Scientist: A tyrosine sits in a loop at this site on mL49, a protein of the large mitochondrial ribosomal subunit, here from Mucoromycotina. The binder is a nanobody, numbered sequentially along its chain.

The target sequence is MLRSIISSGLIKRSFSSAKEPAYVVARTSNQSLPVYSEIKNGGTQQLTIIRRIQGDAEALKTEMAALFPDAPKNHIKVNPTNNHIIIKGLYVNELKQWLANKGF

The starting nanobody is QVQLQESGGGLVQAGGSLRLSCAASEHIFNNYNMGWFRQAPGKEREFVAAIFPRIDVTYYADSVKGRFTISRDNAKRTQYLQMSSLKPEDTAVYYCAALRDISLREFIRNPDYWGQGTQVTVSS

A model of the two together, with the target as the first chain:
């Protein structure tokens, strides 16, 4: 009880200038970013999928929403079963480069 | 109303250099991806280069890679195409273009805005 109060205060002071990342996108063994296309319905349904997300995929989705300011609400979704992000459209190369620029 | 305005075209000798400018409205410069196309007489318009600031990526066509450099000046709301090692084959009208979406494929296929073009002529 006393230790947890002290730890919370010390942790808050320790993190005032640095933050633990909410997520990490882990590269494959080939050092590639795990961004893939999926084409369905004879080519009329085109998706981009981000895999290997460790942590809060909803935080990543929120950051990605800024890349698509005019898109409808369901343009990006998190699959809660496997923690993947699914984006409508083909953005594999663009999102790989964006993730690399974020430091992943 | 003019959203994109090219300038800096002209006549230059082969091997020379030229810098094109594209001044953009505040709305376009701050919210759109921008780049360059060119069209030689009797040929289809082709992609040259683009900057996509939202994803921090720069693209070049293979035919100009290593010779052309695209850049931005935020204070002047202007994008530049620095062309070096110019060849007669680079002779064309150069167009500035802009797209809202981050898709390079859509930029190449159907940008939202076009400038009026500036002539570049490379003599031997």
């Amino acid at each position: 009880m006393l230790r947890s109060i002290i730890s919370s205060g010390l942790i808050k002071r320790s993190f005032s200038s640095a933050k633990e990342p909410a997520y990490v996108v882990a590269r494959t063994s080939n050092q590639s970013l795990p961004v893939y296309s999926e084409i369905k319905n004879g080519g009329t349904q085109q998706l981009t999928i981000i895999r290997r997300i460790q942590g809060d995929a909803e935080a990543l989705k929120t950051e990605m929403a800024a890349l698509f300011p005019d898109a409808p609400k369901n343009h990006i979704k998190v699959n809660p079963t496997n923690n993947h992000i699914i984006i409508k459209g083909l953005y594999v190369n663009e999102l790989k480069q964006w993730l690399a620029n974020k430091g992943f | 109303q003019v959203q994109l305005q090219e300038s800096g075209g002209g006549l230059v000798q082969a091997g020379g250099s030229l810098r094109l400018s594209c001044a953009a409205s505040e709305h376009i410069f701050n919210n759109y991806n921008m780049g360059w196309f060119r069209q030689a007489p009797g040929k289809e318009r082709e992609f040259v280069a683009a900057i996509f600031p939202r994803i921090d990526v720069t693209y070049y066509a293979d035919s100009v890679k290593g010779r052309f450099t695209i850049s931005r000046d935020n204070a002047k709301r202007t994008q530049y195409l620095q062309m070096s090692s110019l060849k007669p084959e680079d002779t064309a009208v150069y167009y500035c273009a802009a797209l809202r979406d981050i898709s390079l494929r859509e930029f190449i296929r159907n940008p939202d805005y076009w400038g009026q073009g500036t002539q570049v002529t490379v003599s031997s």

What surrounds that tyrosine?

Colleague: Besides Y91, the target presents loop residues F68, P69, D70 and L90, and helical residues A66, L67, E94, Q97, W98 and N101. The nanobody meets them with CDR2 and CDR3. All structures and effects on binding here are computed, not measured. Each trial mutates the parent sequence, meaning the best design so far.

Scientist: The binder's V57, in CDR2, rests against the target's Q97. What does V57L do?

Colleague: It is predicted to be deleterious, so valine stays. Leucine still touches Q97, and the contacts don't explain the loss.

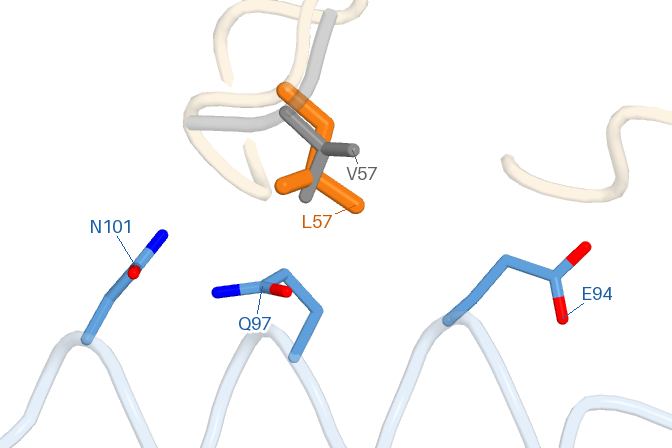
V57L near the target's E94, Q97 and N101, with the old side chain gray, the new one orange and target residues blue. Dashes in these pictures mark polar contacts in a single prediction; the text goes by what most predictions agree on, which may be fewer bonds.

Scientist: In CDR3, S103 lies against the target's Y91. How about S103E?

Colleague: The modelled interface deteriorates sharply, and the mutation is dropped. Glutamate still reaches Y91, but the binder's D101 no longer nestles against that ring. A longer, acidic side chain may crowd or repel the nearby aspartate.

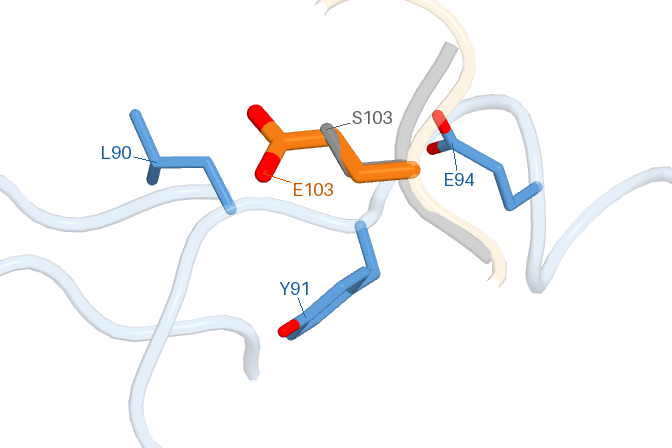
S103E with the target's L90, Y91 and E94.

Scientist: Its neighbour L104 hydrogen-bonds through its backbone to the target's E94. What happens with L104F?

Colleague: The modelled interface improves, and F104 joins the parent sequence. The backbone bond persists and no new contact appears. The larger ring might steady CDR3, but that is an inference.

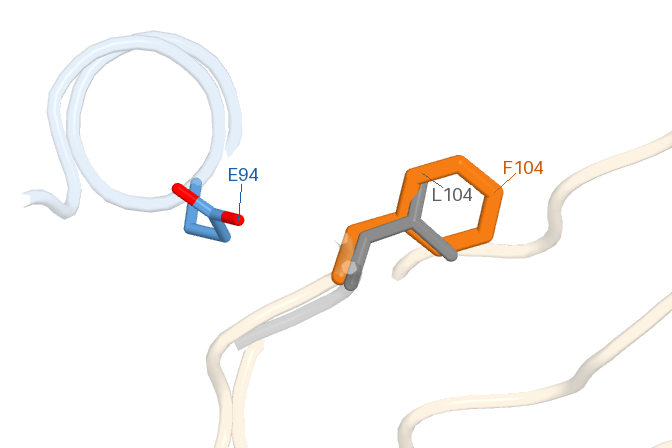
L104F beside the target's E94.

Scientist: I102, also in CDR3, fits against the target's L67, F68 and Y91. And I102V?

Colleague: That is predicted to destabilize the complex greatly, so isoleucine remains. Valine keeps F68 and Y91 but loses L67, and the binder's D101 stops resting on Y91. Isoleucine's extra carbon seems necessary to span this hydrophobic patch.

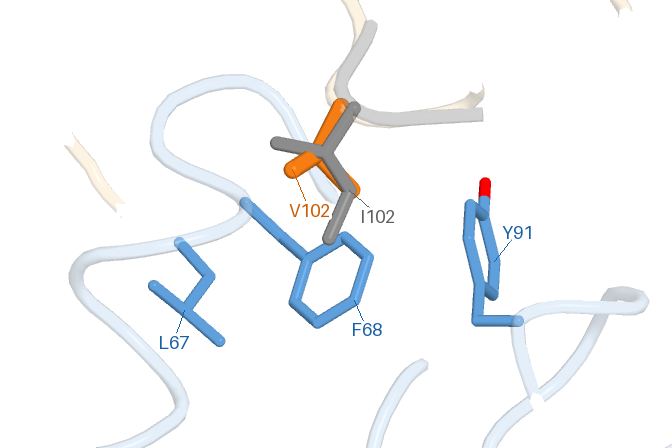
I102V among the target's L67, F68 and Y91.

Scientist: Back at the binder's V57, which touches the target's Q97, what does V57H give?

Colleague: It is predicted to be neutral and is not kept. Histidine holds the contact and adds a hydrogen bond to Q97, while the binder's I55 loses touch with the target's L67. The gain and loss may cancel.

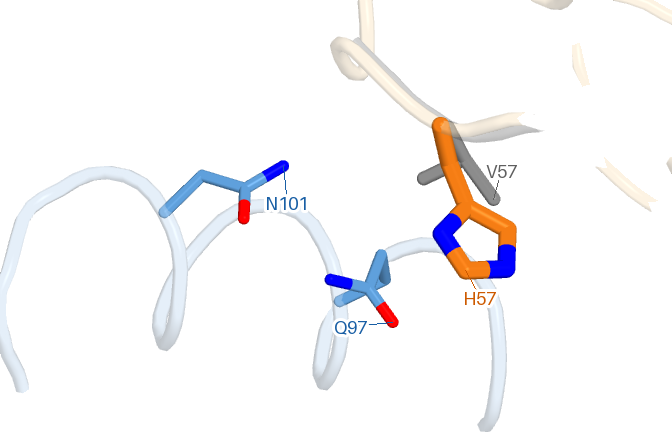
V57H with the target's Q97 and N101.

Scientist: D56 in CDR2 makes a backbone hydrogen bond to the target's N101. What about D56N?

Colleague: The modelled interface is essentially unchanged, and the parent sequence stands. Asparagine makes the same bond, which uses the main chain and so probably has no need of the charge.

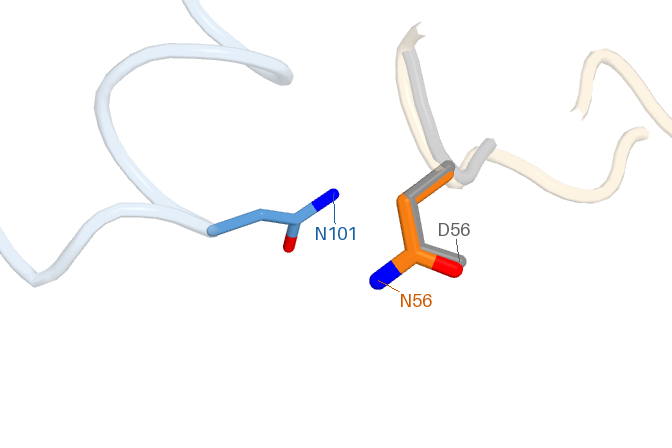
D56N next to the target's N101.

Scientist: N31, in CDR1, has no persistent contact with the target. How does N31T fare?

Colleague: The prediction is neutral, so asparagine stays. Threonine makes no lasting contact either, and swapping small polar residues here presumably disturbs little.

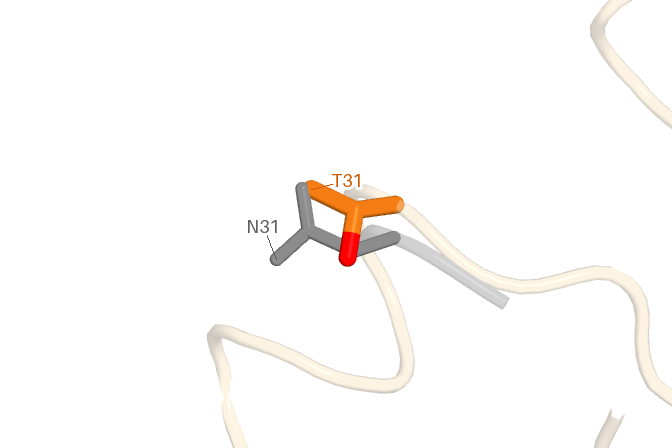
N31T, with no target residue close enough to be drawn.

Scientist: Take the binder's S103 again, against the target's Y91. What does S103A do?

Colleague: It is predicted to be neutral, leaving serine in place. Alanine touches Y91 too, so the hydroxyl looks dispensable. Together with the glutamate result, this suggests the position suits a small, uncharged residue.

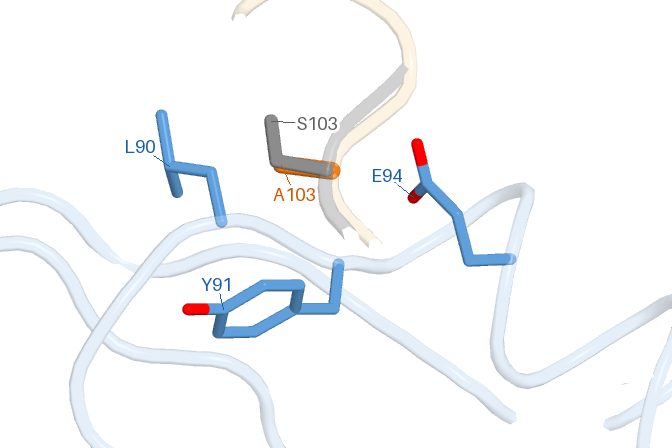
S103A with the target's L90, Y91 and E94.

Scientist: R54 in CDR2 lies along the target's L67 and P69 and hydrogen-bonds to the L67 backbone. What follows from R54T?

Colleague: A large predicted destabilization of the complex, so arginine is retained. Threonine only grazes the target's L67 and W98, the hydrogen bond is gone, and the binder's D101 no longer leans on Y91. Threonine is probably too short to cover the same surface.

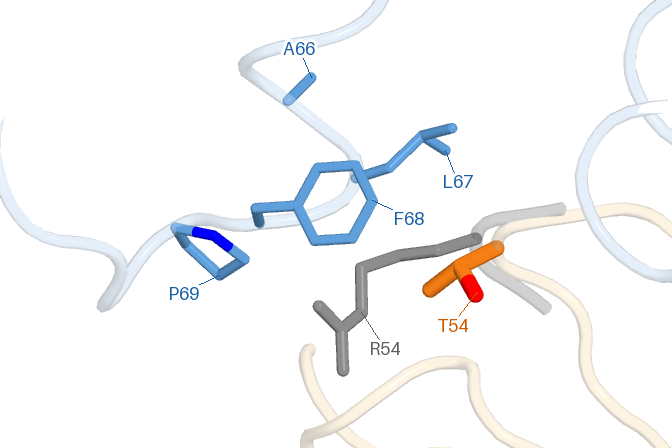
R54T with the target's A66, L67, F68 and P69.

Scientist: The binder's I55 sits against the target's L67, E94 and W98, with a backbone hydrogen bond to N101. How does I55Q turn out?

Colleague: It is predicted to be strongly deleterious and is discarded. The prediction cannot place this variant reliably, so its contacts are unknown. A polar amide is plausibly a poor partner for leucine and tryptophan.

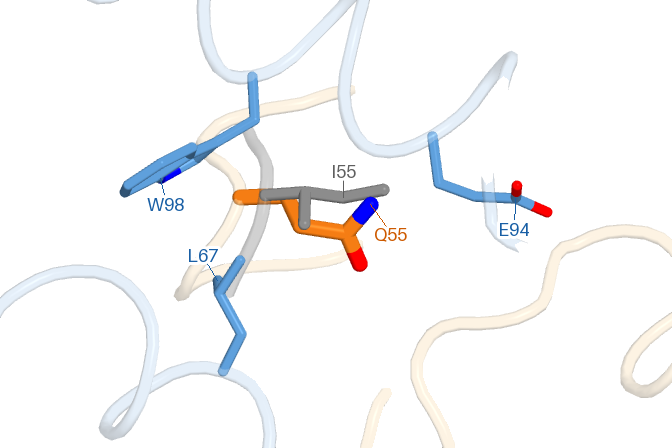
I55Q with the target's L67, E94 and W98.

Scientist: R100 in CDR3 lies against the target's D70 and forms a salt bridge with it. What about R100G?

Colleague: The modelled interface deteriorates badly, so the parent sequence keeps arginine. Glycine merely brushes the target's L67 and P69. Losing the charge pair is the likely cause, though glycine may also loosen the loop.

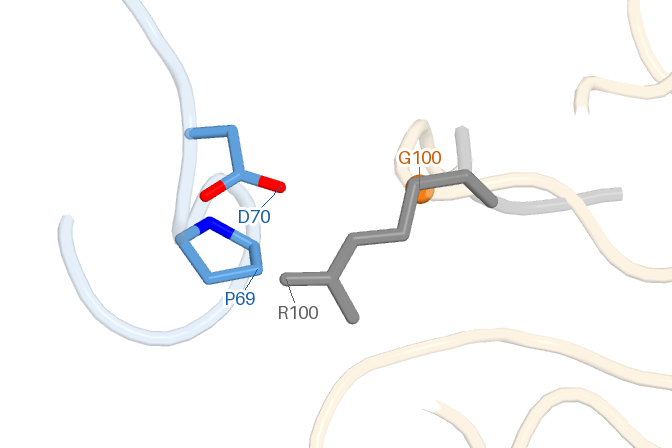
R100G near the target's P69 and D70.

Scientist: Next door, the binder's L99 has no consistent contact with the target. What does L99H do?

Colleague: It is predicted to stabilize the complex, and H99 enters the parent sequence alongside F104. Histidine makes no regular target contact either, so any benefit is probably indirect, perhaps through the shape of CDR3.

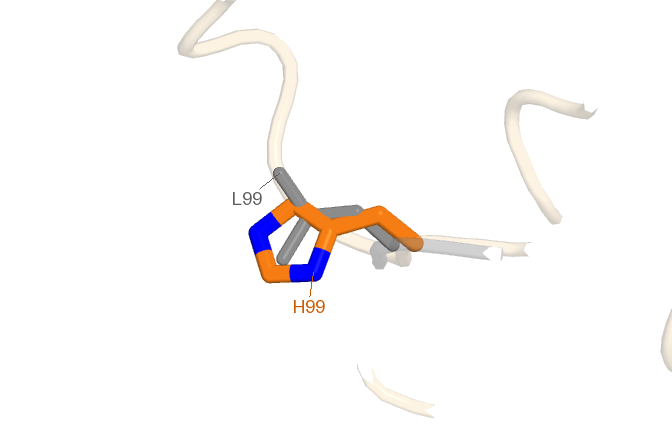
L99H, with no target residue near enough to be shown.

Scientist: The binder's D101 rests on the target's Y91 and hydrogen-bonds to it. And D101M?

Colleague: The predicted effect is severely deleterious, and aspartate stays. Methionine hardly meets the target's F68 and Y91. The binder's R54 gains a hydrogen bond to the backbone of the target's A66, which does not compensate. The tyrosine seems to need a good hydrogen-bond acceptor here.

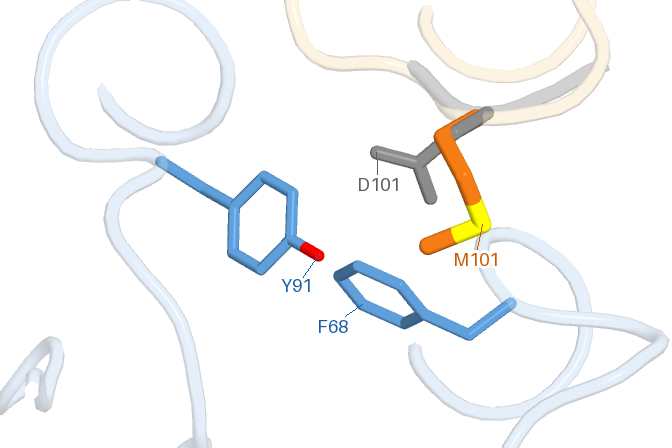
D101M with the target's F68 and Y91.

Scientist: In the current parent sequence, R100 still forms its salt bridge with the target's D70. What happens with R100H?

Colleague: That is predicted to destabilize the complex substantially, so it is set aside. Histidine holds no lasting contact with the target. It is shorter than arginine and mostly uncharged at neutral pH, so, as with glycine, the missing salt bridge probably explains the loss.

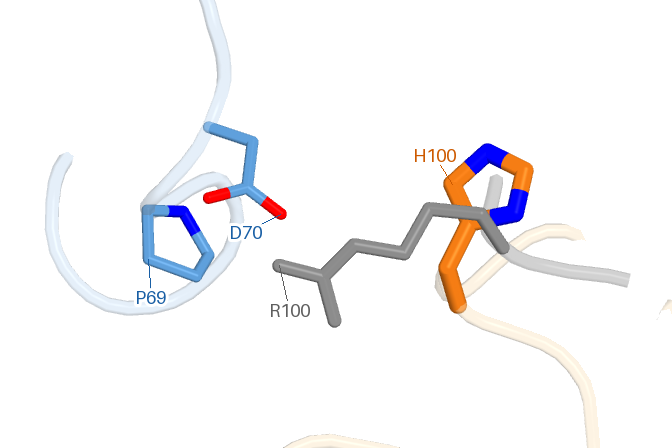
R100H near the target's P69 and D70.

Scientist: The binder's R54 now lies against the target's L67 and P69. How does R54F fare?

Colleague: The modelled interface deteriorates steeply, and arginine remains. Phenylalanine only skims the target's L67 and W98, although the binder's R100 settles against D70 again. Since threonine also does poorly, arginine's long, flexible chain and polar tip appear to matter more than bulk.

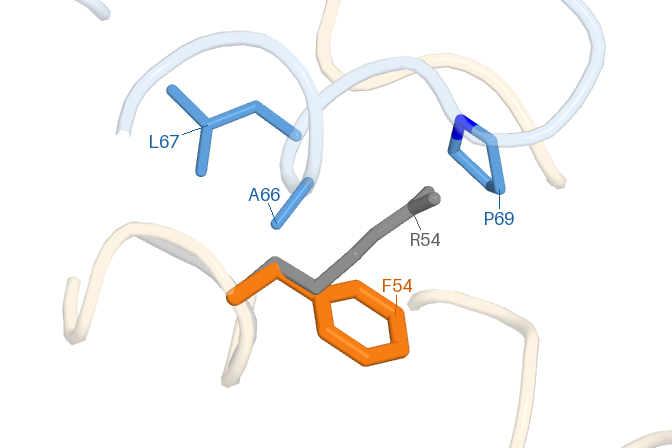
R54F with the target's A66, L67 and P69.

Scientist: The binder's F104 has its backbone hydrogen bond to the target's E94. What does F104N do?

Colleague: It is predicted to be deleterious, so phenylalanine is kept. Asparagine preserves the bond, as leucine does, so that bond cannot explain the differences. A large hydrophobic side chain may support the loop better than a small polar one.

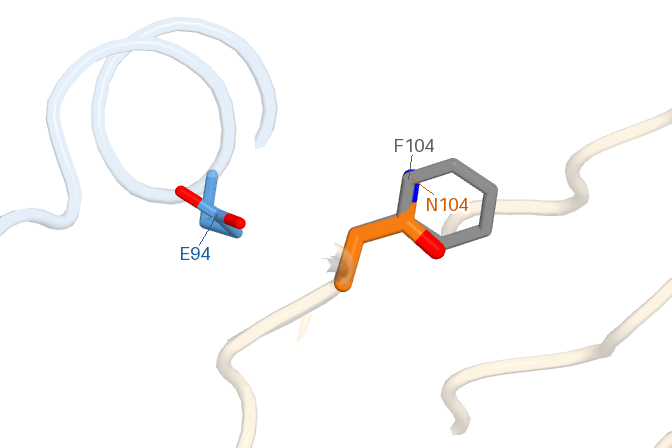
F104N beside the target's E94.

Scientist: Which design comes out best overall?

Colleague: The one carrying L104F and L99H. Its interface is modelled with confidence and is predicted to be better than the starting one.

Its sequence is QVQLQESGGGLVQAGGSLRLSCAASEHIFNNYNMGWFRQAPGKEREFVAAIFPRIDVTYYADSVKGRFTISRDNAKRTQYLQMSSLKPEDTAVYYCAAHRDISFREFIRNPDYWGQGTQVTVSS

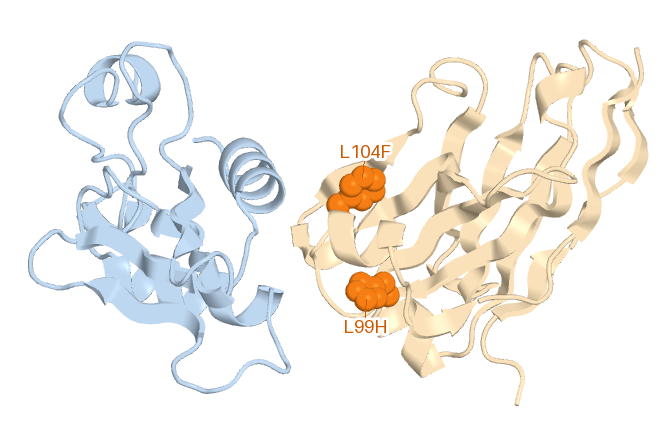
The whole final complex, with the target pale blue, the binder pale orange and the side chains that differ from the start as orange spheres.

Scientist: So what does this target want from a binder?

Colleague: The predictions favor hydrophobic contacts flanked by specific polar ones. In the binder, I102 spans the target's L67, F68 and Y91, while I55 covers L67 and W98. Position 101 suits an aspartate that hydrogen-bonds to the target's Y91. Position 100 suits an arginine paired with the target's D70, and position 54 an arginine lying along L67 and P69.

Around that core, the predictions favor a small residue at binder position 103, phenylalanine at 104 and histidine at 99, though the last two add no target contact. There is some latitude at 31 and 56, and 57 accepts valine or histidine but does worse with leucine. They argue against shortening I102, making I55 polar, replacing either arginine or D101, and putting a long acidic side chain at 103.